Fitting a minibinder to a Clostridiales UPF0122 protein

A methionine on a helix near the target's N-terminus sits amid the site, with hydrophobic neighbors close by and charged residues toward the edges. The target is UPF0122 protein GXY84_09410 from a Clostridiales bacterium, and the binder has 64 residues. All structures and effects on binding here come from a model's predictions, not from measurement.

Target sequence: MGKNRLNKKVGYGMLAAFYAPLLTDRQQALLELYCDEDLSLSEIAGQLSISRQAVSDNLNRAYERLDELESHLQLFQSFIRTREQVQACRDLLRRVKASPDTQQYLEQALATLGEGEVGEGGKDGI

Starting binder: EPRYRISRETLEYFAEYAPSRVVRRYARRALEAIESGEYDRVEPHNPEGDGWMLELVPRRARAA

Computed backbone of the complex, before any changes:
Amino acid sequence: MGKNRLNKKVGYGMLAAFYAPLLTDRQQALLELYCDEDLSLSEIAGQLSISRQAVSDNLNRAYERLDELESHLQLFQSFIRTREQVQACRDLLRRVKASPDTQQYLEQALATLGEGEVGEGGKDGI
Amino acid sequence: EPRYRISRETLEYFAEYAPSRVVRRYARRALEAIESGEYDRVEPHNPEGDGWMLELVPRRARAA
């Protein structure tokens, strides 16, 4: 259905957030303009005073680098998987009726998993 | 073959904190689509081996 790679720009924008420090300065700049600020290739070409084809070629090389990094490191997929597992665990623990002897461990487990938190601590490290 | 989907809570995180404006906008629209009932979830996958991408999966039970 809406099948296609219409969301490639979004996908690479997410990968770029994980791997920016491992990219060249040029690659970072191009991804920021294209994926972060959503400029067209022509707008980027004008801003950088290079041809549209040069922008396209350099962007494709940045994408290839991001694919290579994710294939080896899987930071994005690990982030998603970990978040899903934590959320599932939290949901299960909220349904537990603990005995007096075990209540403190249940509360500690929920606190460890960040019960009620929604990124409140400003996860700016990413 | 994605093993995990991108949950509503994770889309909310991206909508608020992703550094990419394109990503934040996508996350907000994906949340709206899921809340409307037309779509079920977002799945990351690499369907043709030529790059990673996101798919907003329709609520399949009916619409097909």

Each variant mutates the binder and is compared with the reference, the best design so far.

What does p.Leu54Gly do? Leu54, on the binder's second strand, lies against target Val10, Gly11 and Met14, and its backbone hydrogen-bonds to Asn7. The variant scores below the reference. The model cannot place it with confidence, perhaps because glycine removes a hydrophobic anchor and loosens the strand.

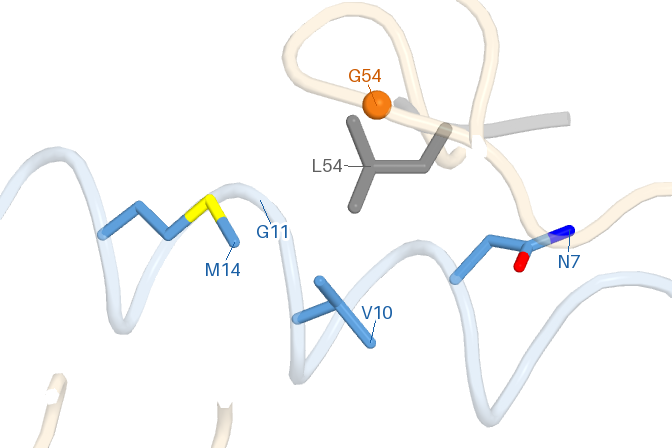
The p.Leu54Gly site with target Asn7, Val10, Gly11 and Met14; in close-ups the old side chain is gray, the new one orange and the target blue. Here and below, any dashes link polar atoms that lie close in one sampled model; only those that persist from model to model count as bonds in the text.

How does p.Tyr26Lys fare? Tyr26, in the binder's second helix, rests on target Val10. The calculation disfavors the change. No reliable binding arrangement emerges, and a charged lysine is plausibly a poor cover for valine.

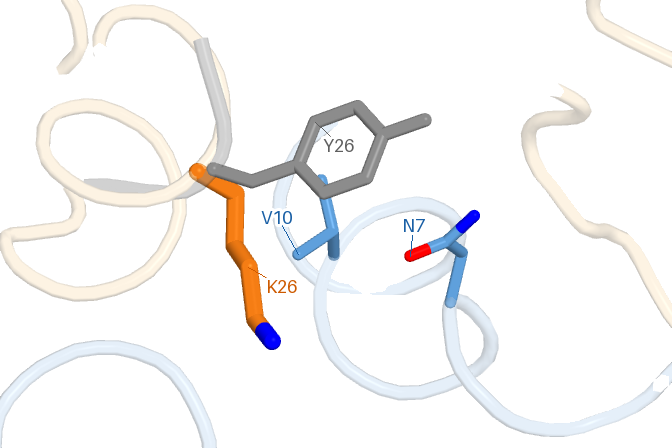
The p.Tyr26Lys site with target Asn7 and Val10.

What about p.Leu54Phe, which puts a ring where leucine meets target Val10, Gly11 and Met14? It is expected to enhance affinity and becomes the reference. Phe54 keeps those partners and reaches target Phe76, probably filling the hydrophobic space more completely.

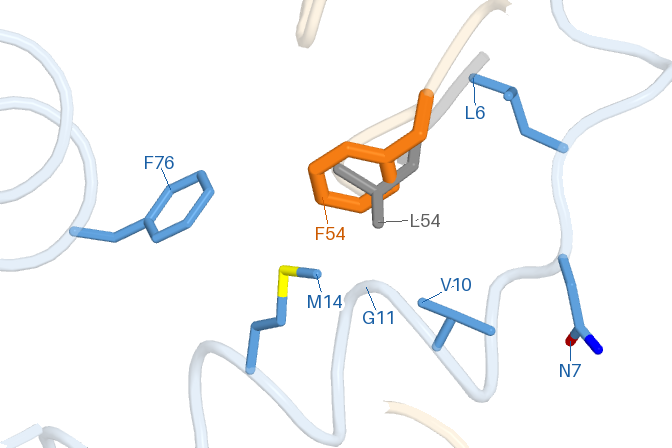
The p.Leu54Phe site with target Leu6, Asn7, Val10, Gly11, Met14 and Phe76.

Does p.Pro44Phe matter? Pro44, on the binder's first strand, has no lasting hold on the target. The variant comes out ahead in the prediction and is carried forward. Phe44 meets target Leu15 and Phe76, which likely extends the buried hydrophobic patch.

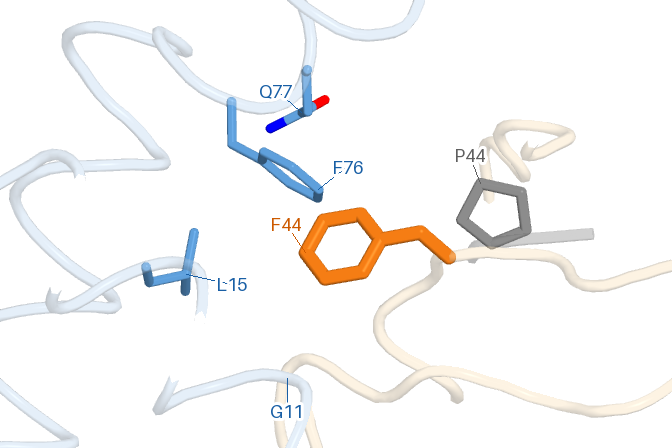
The p.Pro44Phe site with target Gly11, Leu15, Phe76 and Gln77.

What happens with p.Tyr4Leu and p.Val23Met together? The binder's loop residue Tyr4 touches and hydrogen-bonds to target Gln77, while Val23, in its second helix, contacts target Val10 and Met14. The pair scores above the reference and replaces it. Leu4 gives up the hydrogen bond but adds target Ile80, and Met23 keeps valine's partners. Better nonpolar fit may be the reason, though neither mutation can be credited alone.

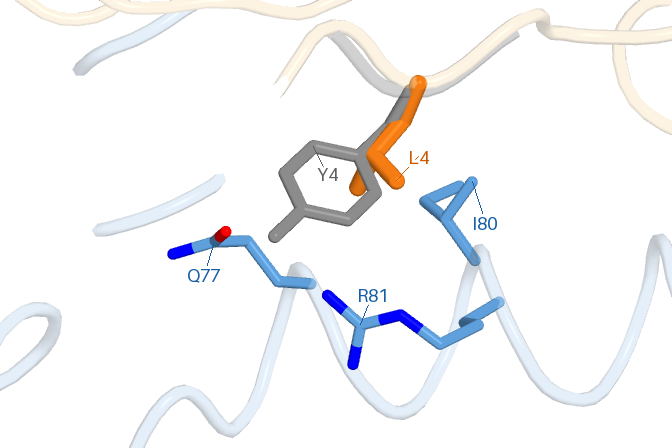
The p.Tyr4Leu site with target Gln77, Ile80 and Arg81.

Does p.Asp50Glu change anything? Asp50, in a binder loop, hydrogen-bonds through its backbone to target Lys8. Predicted affinity stays about level, so the reference stands. Glu50 makes the same bond, which needs no particular side chain.

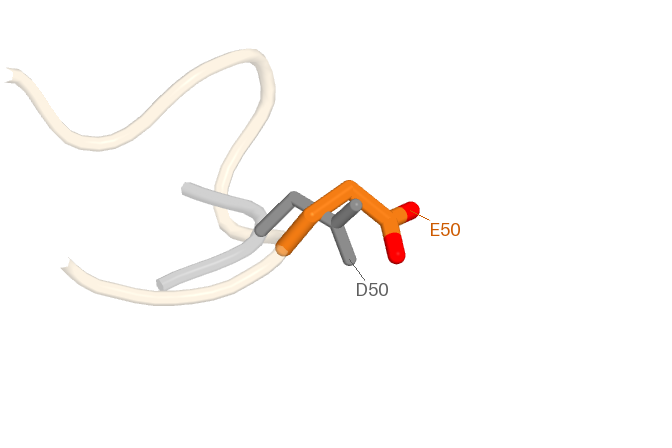
The p.Asp50Glu site, with no target residue near enough to draw.

And p.Arg8Val, where arginine in the binder's first helix makes no regular contact with the target? The calculation is essentially indifferent, and Arg8 stays. Valine is no more engaged, suggesting that the position lies outside the interface.

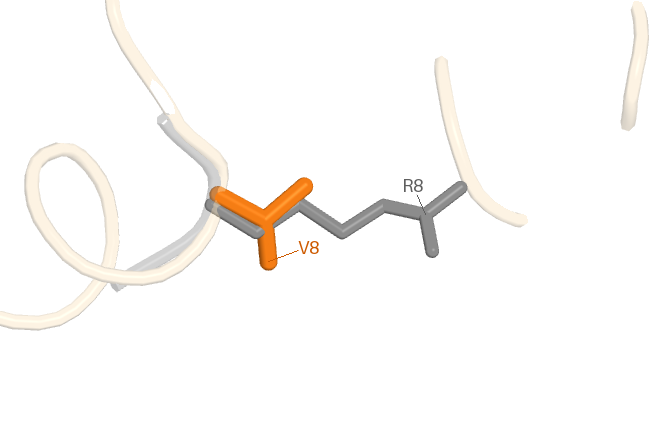
The p.Arg8Val site, with no target residue near enough to draw.

What follows from p.Tyr17Glu? Tyr17, in the same binder helix, only grazes target Val118 and Gly119. The variant scores on a par with the reference and is set aside. Glu17 loses that faint contact, which apparently contributes little.

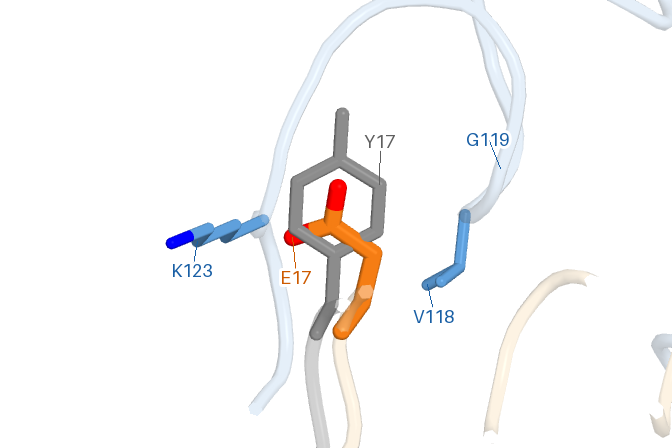
The p.Tyr17Glu site with target Val118, Gly119 and Lys123.

How is p.Trp52Ser received? Trp52 spreads from a binder loop across target Tyr12, Leu15, Glu70 and Gln77, with a backbone hydrogen bond to Tyr12. The mutation is expected to reduce affinity. Serine retains the Tyr12 contacts and hydrogen-bonds to target Asp67, but that seems a poor trade for the indole's broad coverage.

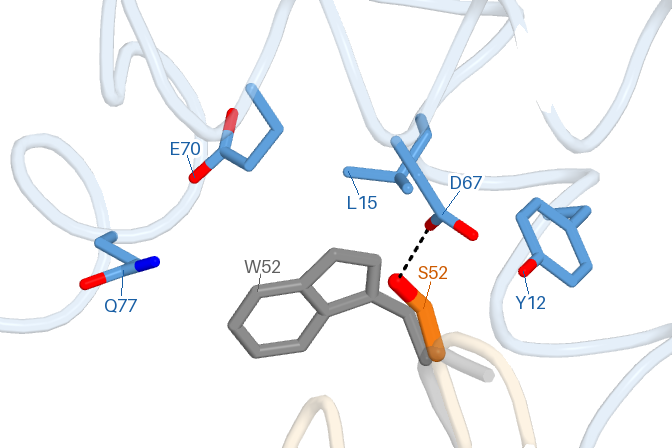
The p.Trp52Ser site with target Tyr12, Leu15, Asp67, Glu70 and Gln77.

What comes of p.Val22Ala? Val22, in the binder's second helix, presses against target Cys35, Asp36 and Asp38. The calculation favors alanine, giving a new reference. Ala22 still touches Asp36 and now hydrogen-bonds to it through the backbone, while binder Ala18 and Pro19 reach target Met14. The smaller side chain may let this segment settle closer, even though binder Arg25 loses its salt bridge to Asp38.

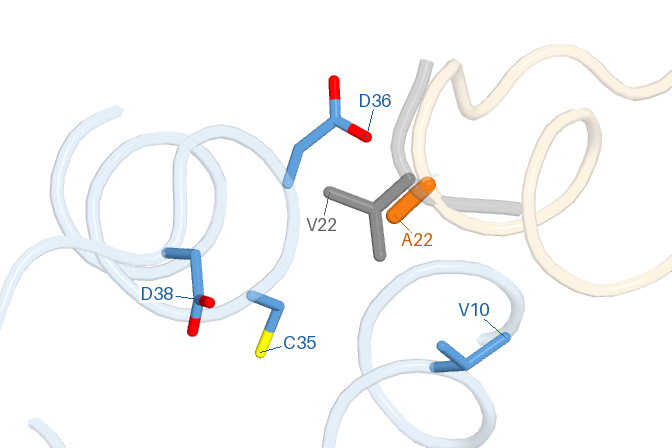
The p.Val22Ala site with target Val10, Cys35, Asp36 and Asp38.

Where does p.Gly51Trp lead? Gly51, in a binder loop, just brushes target Lys8 and Tyr12. The variant comes out far behind in the prediction. Trp51 contacts both residues and target Tyr63, but binder Asp50 loses its backbone bond to Lys8. The loop may depend on glycine's small size or flexibility.

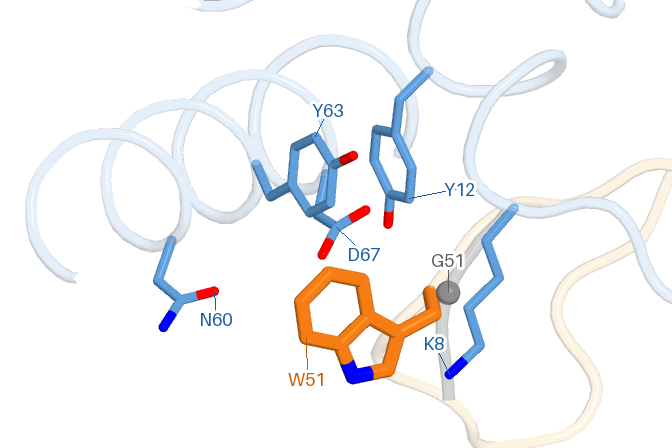
The p.Gly51Trp site with target Lys8, Tyr12, Asn60, Tyr63 and Asp67.

Does p.Tyr39His register? Tyr39, in another binder loop, leans on target Arg5. The calculation finds little difference, and the reference is kept. Histidine lets go of Arg5, so this edge contact looks dispensable.

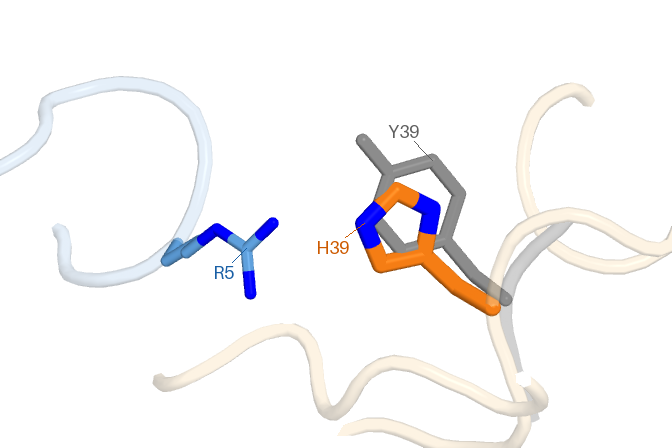
The p.Tyr39His site with target Arg5.

What of p.Glu9Asp, shortening an acid in the binder's first helix that touches target Gln87? Expected affinity is much the same, and Glu9 remains. Asp9 keeps that contact and forms a salt bridge with target Arg83, whose benefit may be offset by the cost of shedding water.

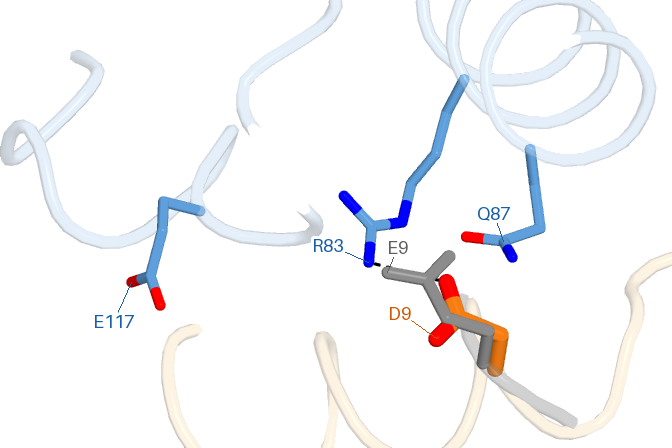
The p.Glu9Asp site with target Arg83, Gln87 and Glu117.

How do p.Tyr17Glu and p.Phe54Trp behave in combination? Binder Tyr17 now touches target Gly121, while Phe54 sits against target Val10, Gly11, Met14 and Phe76 and pairs its backbone with Asn7. The variant scores below the reference. Glu17 is disengaged, and Trp54 loses Gly11. Since p.Tyr17Glu was neutral earlier, suspicion falls on the tryptophan.

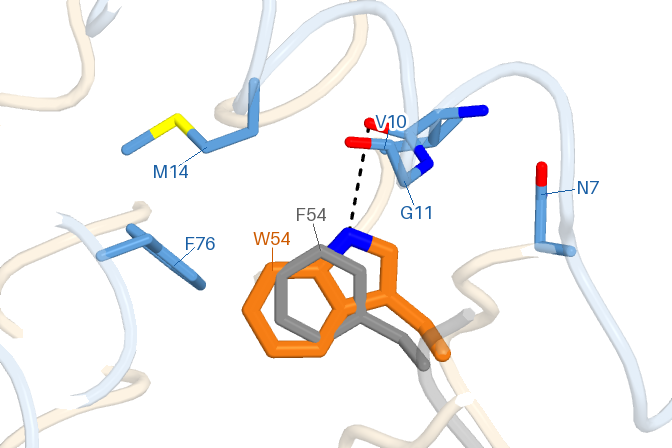
The p.Phe54Trp site in the double mutant, with target Asn7, Val10, Gly11, Met14 and Phe76.

What does p.Phe54Trp do alone, replacing that same ring among target Val10, Gly11, Met14 and Phe76? It is expected to reduce affinity sharply. Trp54 keeps the backbone pairing but loses Gly11 and Phe76, and binder Ala18 and Pro19 come away from target Met14. The indole is probably too large to seat properly. The contacts do not establish why the double mutant suffers less.

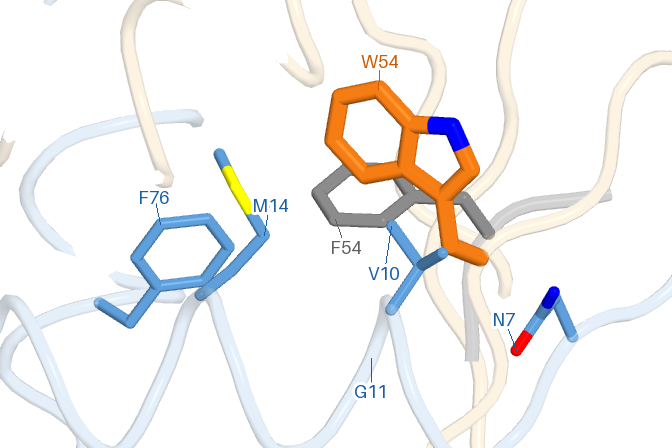
The p.Phe54Trp site in the single mutant, with target Asn7, Val10, Gly11, Met14 and Phe76.

What is the effect of p.Pro19Ala with p.Glu55Asp? The binder's loop residue Pro19 rests on target Met14 and Ala17, and Glu55, on its second strand, touches target Leu6. The calculation disfavors the pair. Ala19 merely skims target Asp36, Asp55 hardly reaches Asn7, and binder Ala22 loses its hold on Asp36. Removing proline may relax the loop, but the two effects cannot be separated.

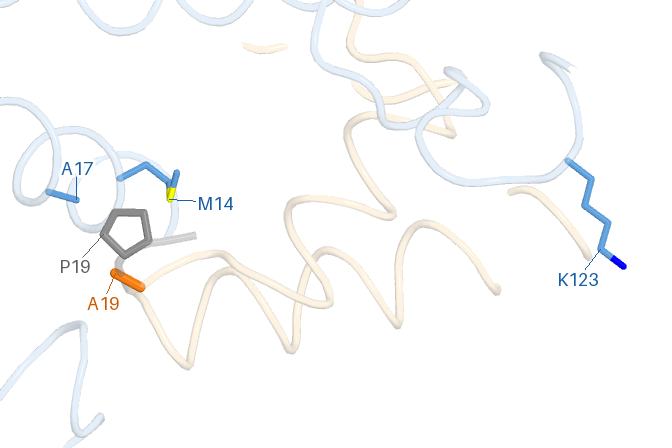
The p.Pro19Ala site with target Met14, Ala17 and Lys123.

The best design overall carries p.Tyr4Leu, p.Val22Ala, p.Val23Met, p.Pro44Phe and p.Leu54Phe. It scores far above the start, with a confidently predicted interface.

Final binder: EPRLRISRETLEYFAEYAPSRAMRRYARRALEAIESGEYDRVEFHNPEGDGWMFELVPRRARAA

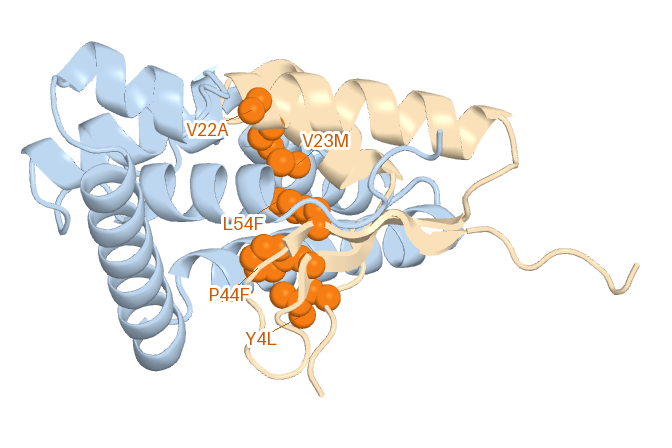
The final complex, with the target pale blue, the binder pale orange and the side chains that differ from the start as orange spheres.

For this target, the predictions favor well-fitted hydrophobic coverage of its Val10, Met14, Leu15, Phe76 and Ile80. On the binder, that means phenylalanine at 54 and 44, a broad tryptophan at 52 and tyrosine at 26. Leu4 and Met23 are favored as a pair, and Pro19 with Glu55 is preferred to the alternative tried. Position 22 does better with a small alanine beside target Asp36. The modelled interface also includes backbone pairing from binder Phe54 and Leu56 to target Asn7 and Arg5, and hydrogen bonds from binder Ser7 and Thr10 to target Glu84.

Binder positions 8, 9, 17, 39 and 50 tolerate the changes tried. The calculations argue against glycine or tryptophan at 54, lysine at 26, serine at 52 and a bulky tryptophan in place of Gly51.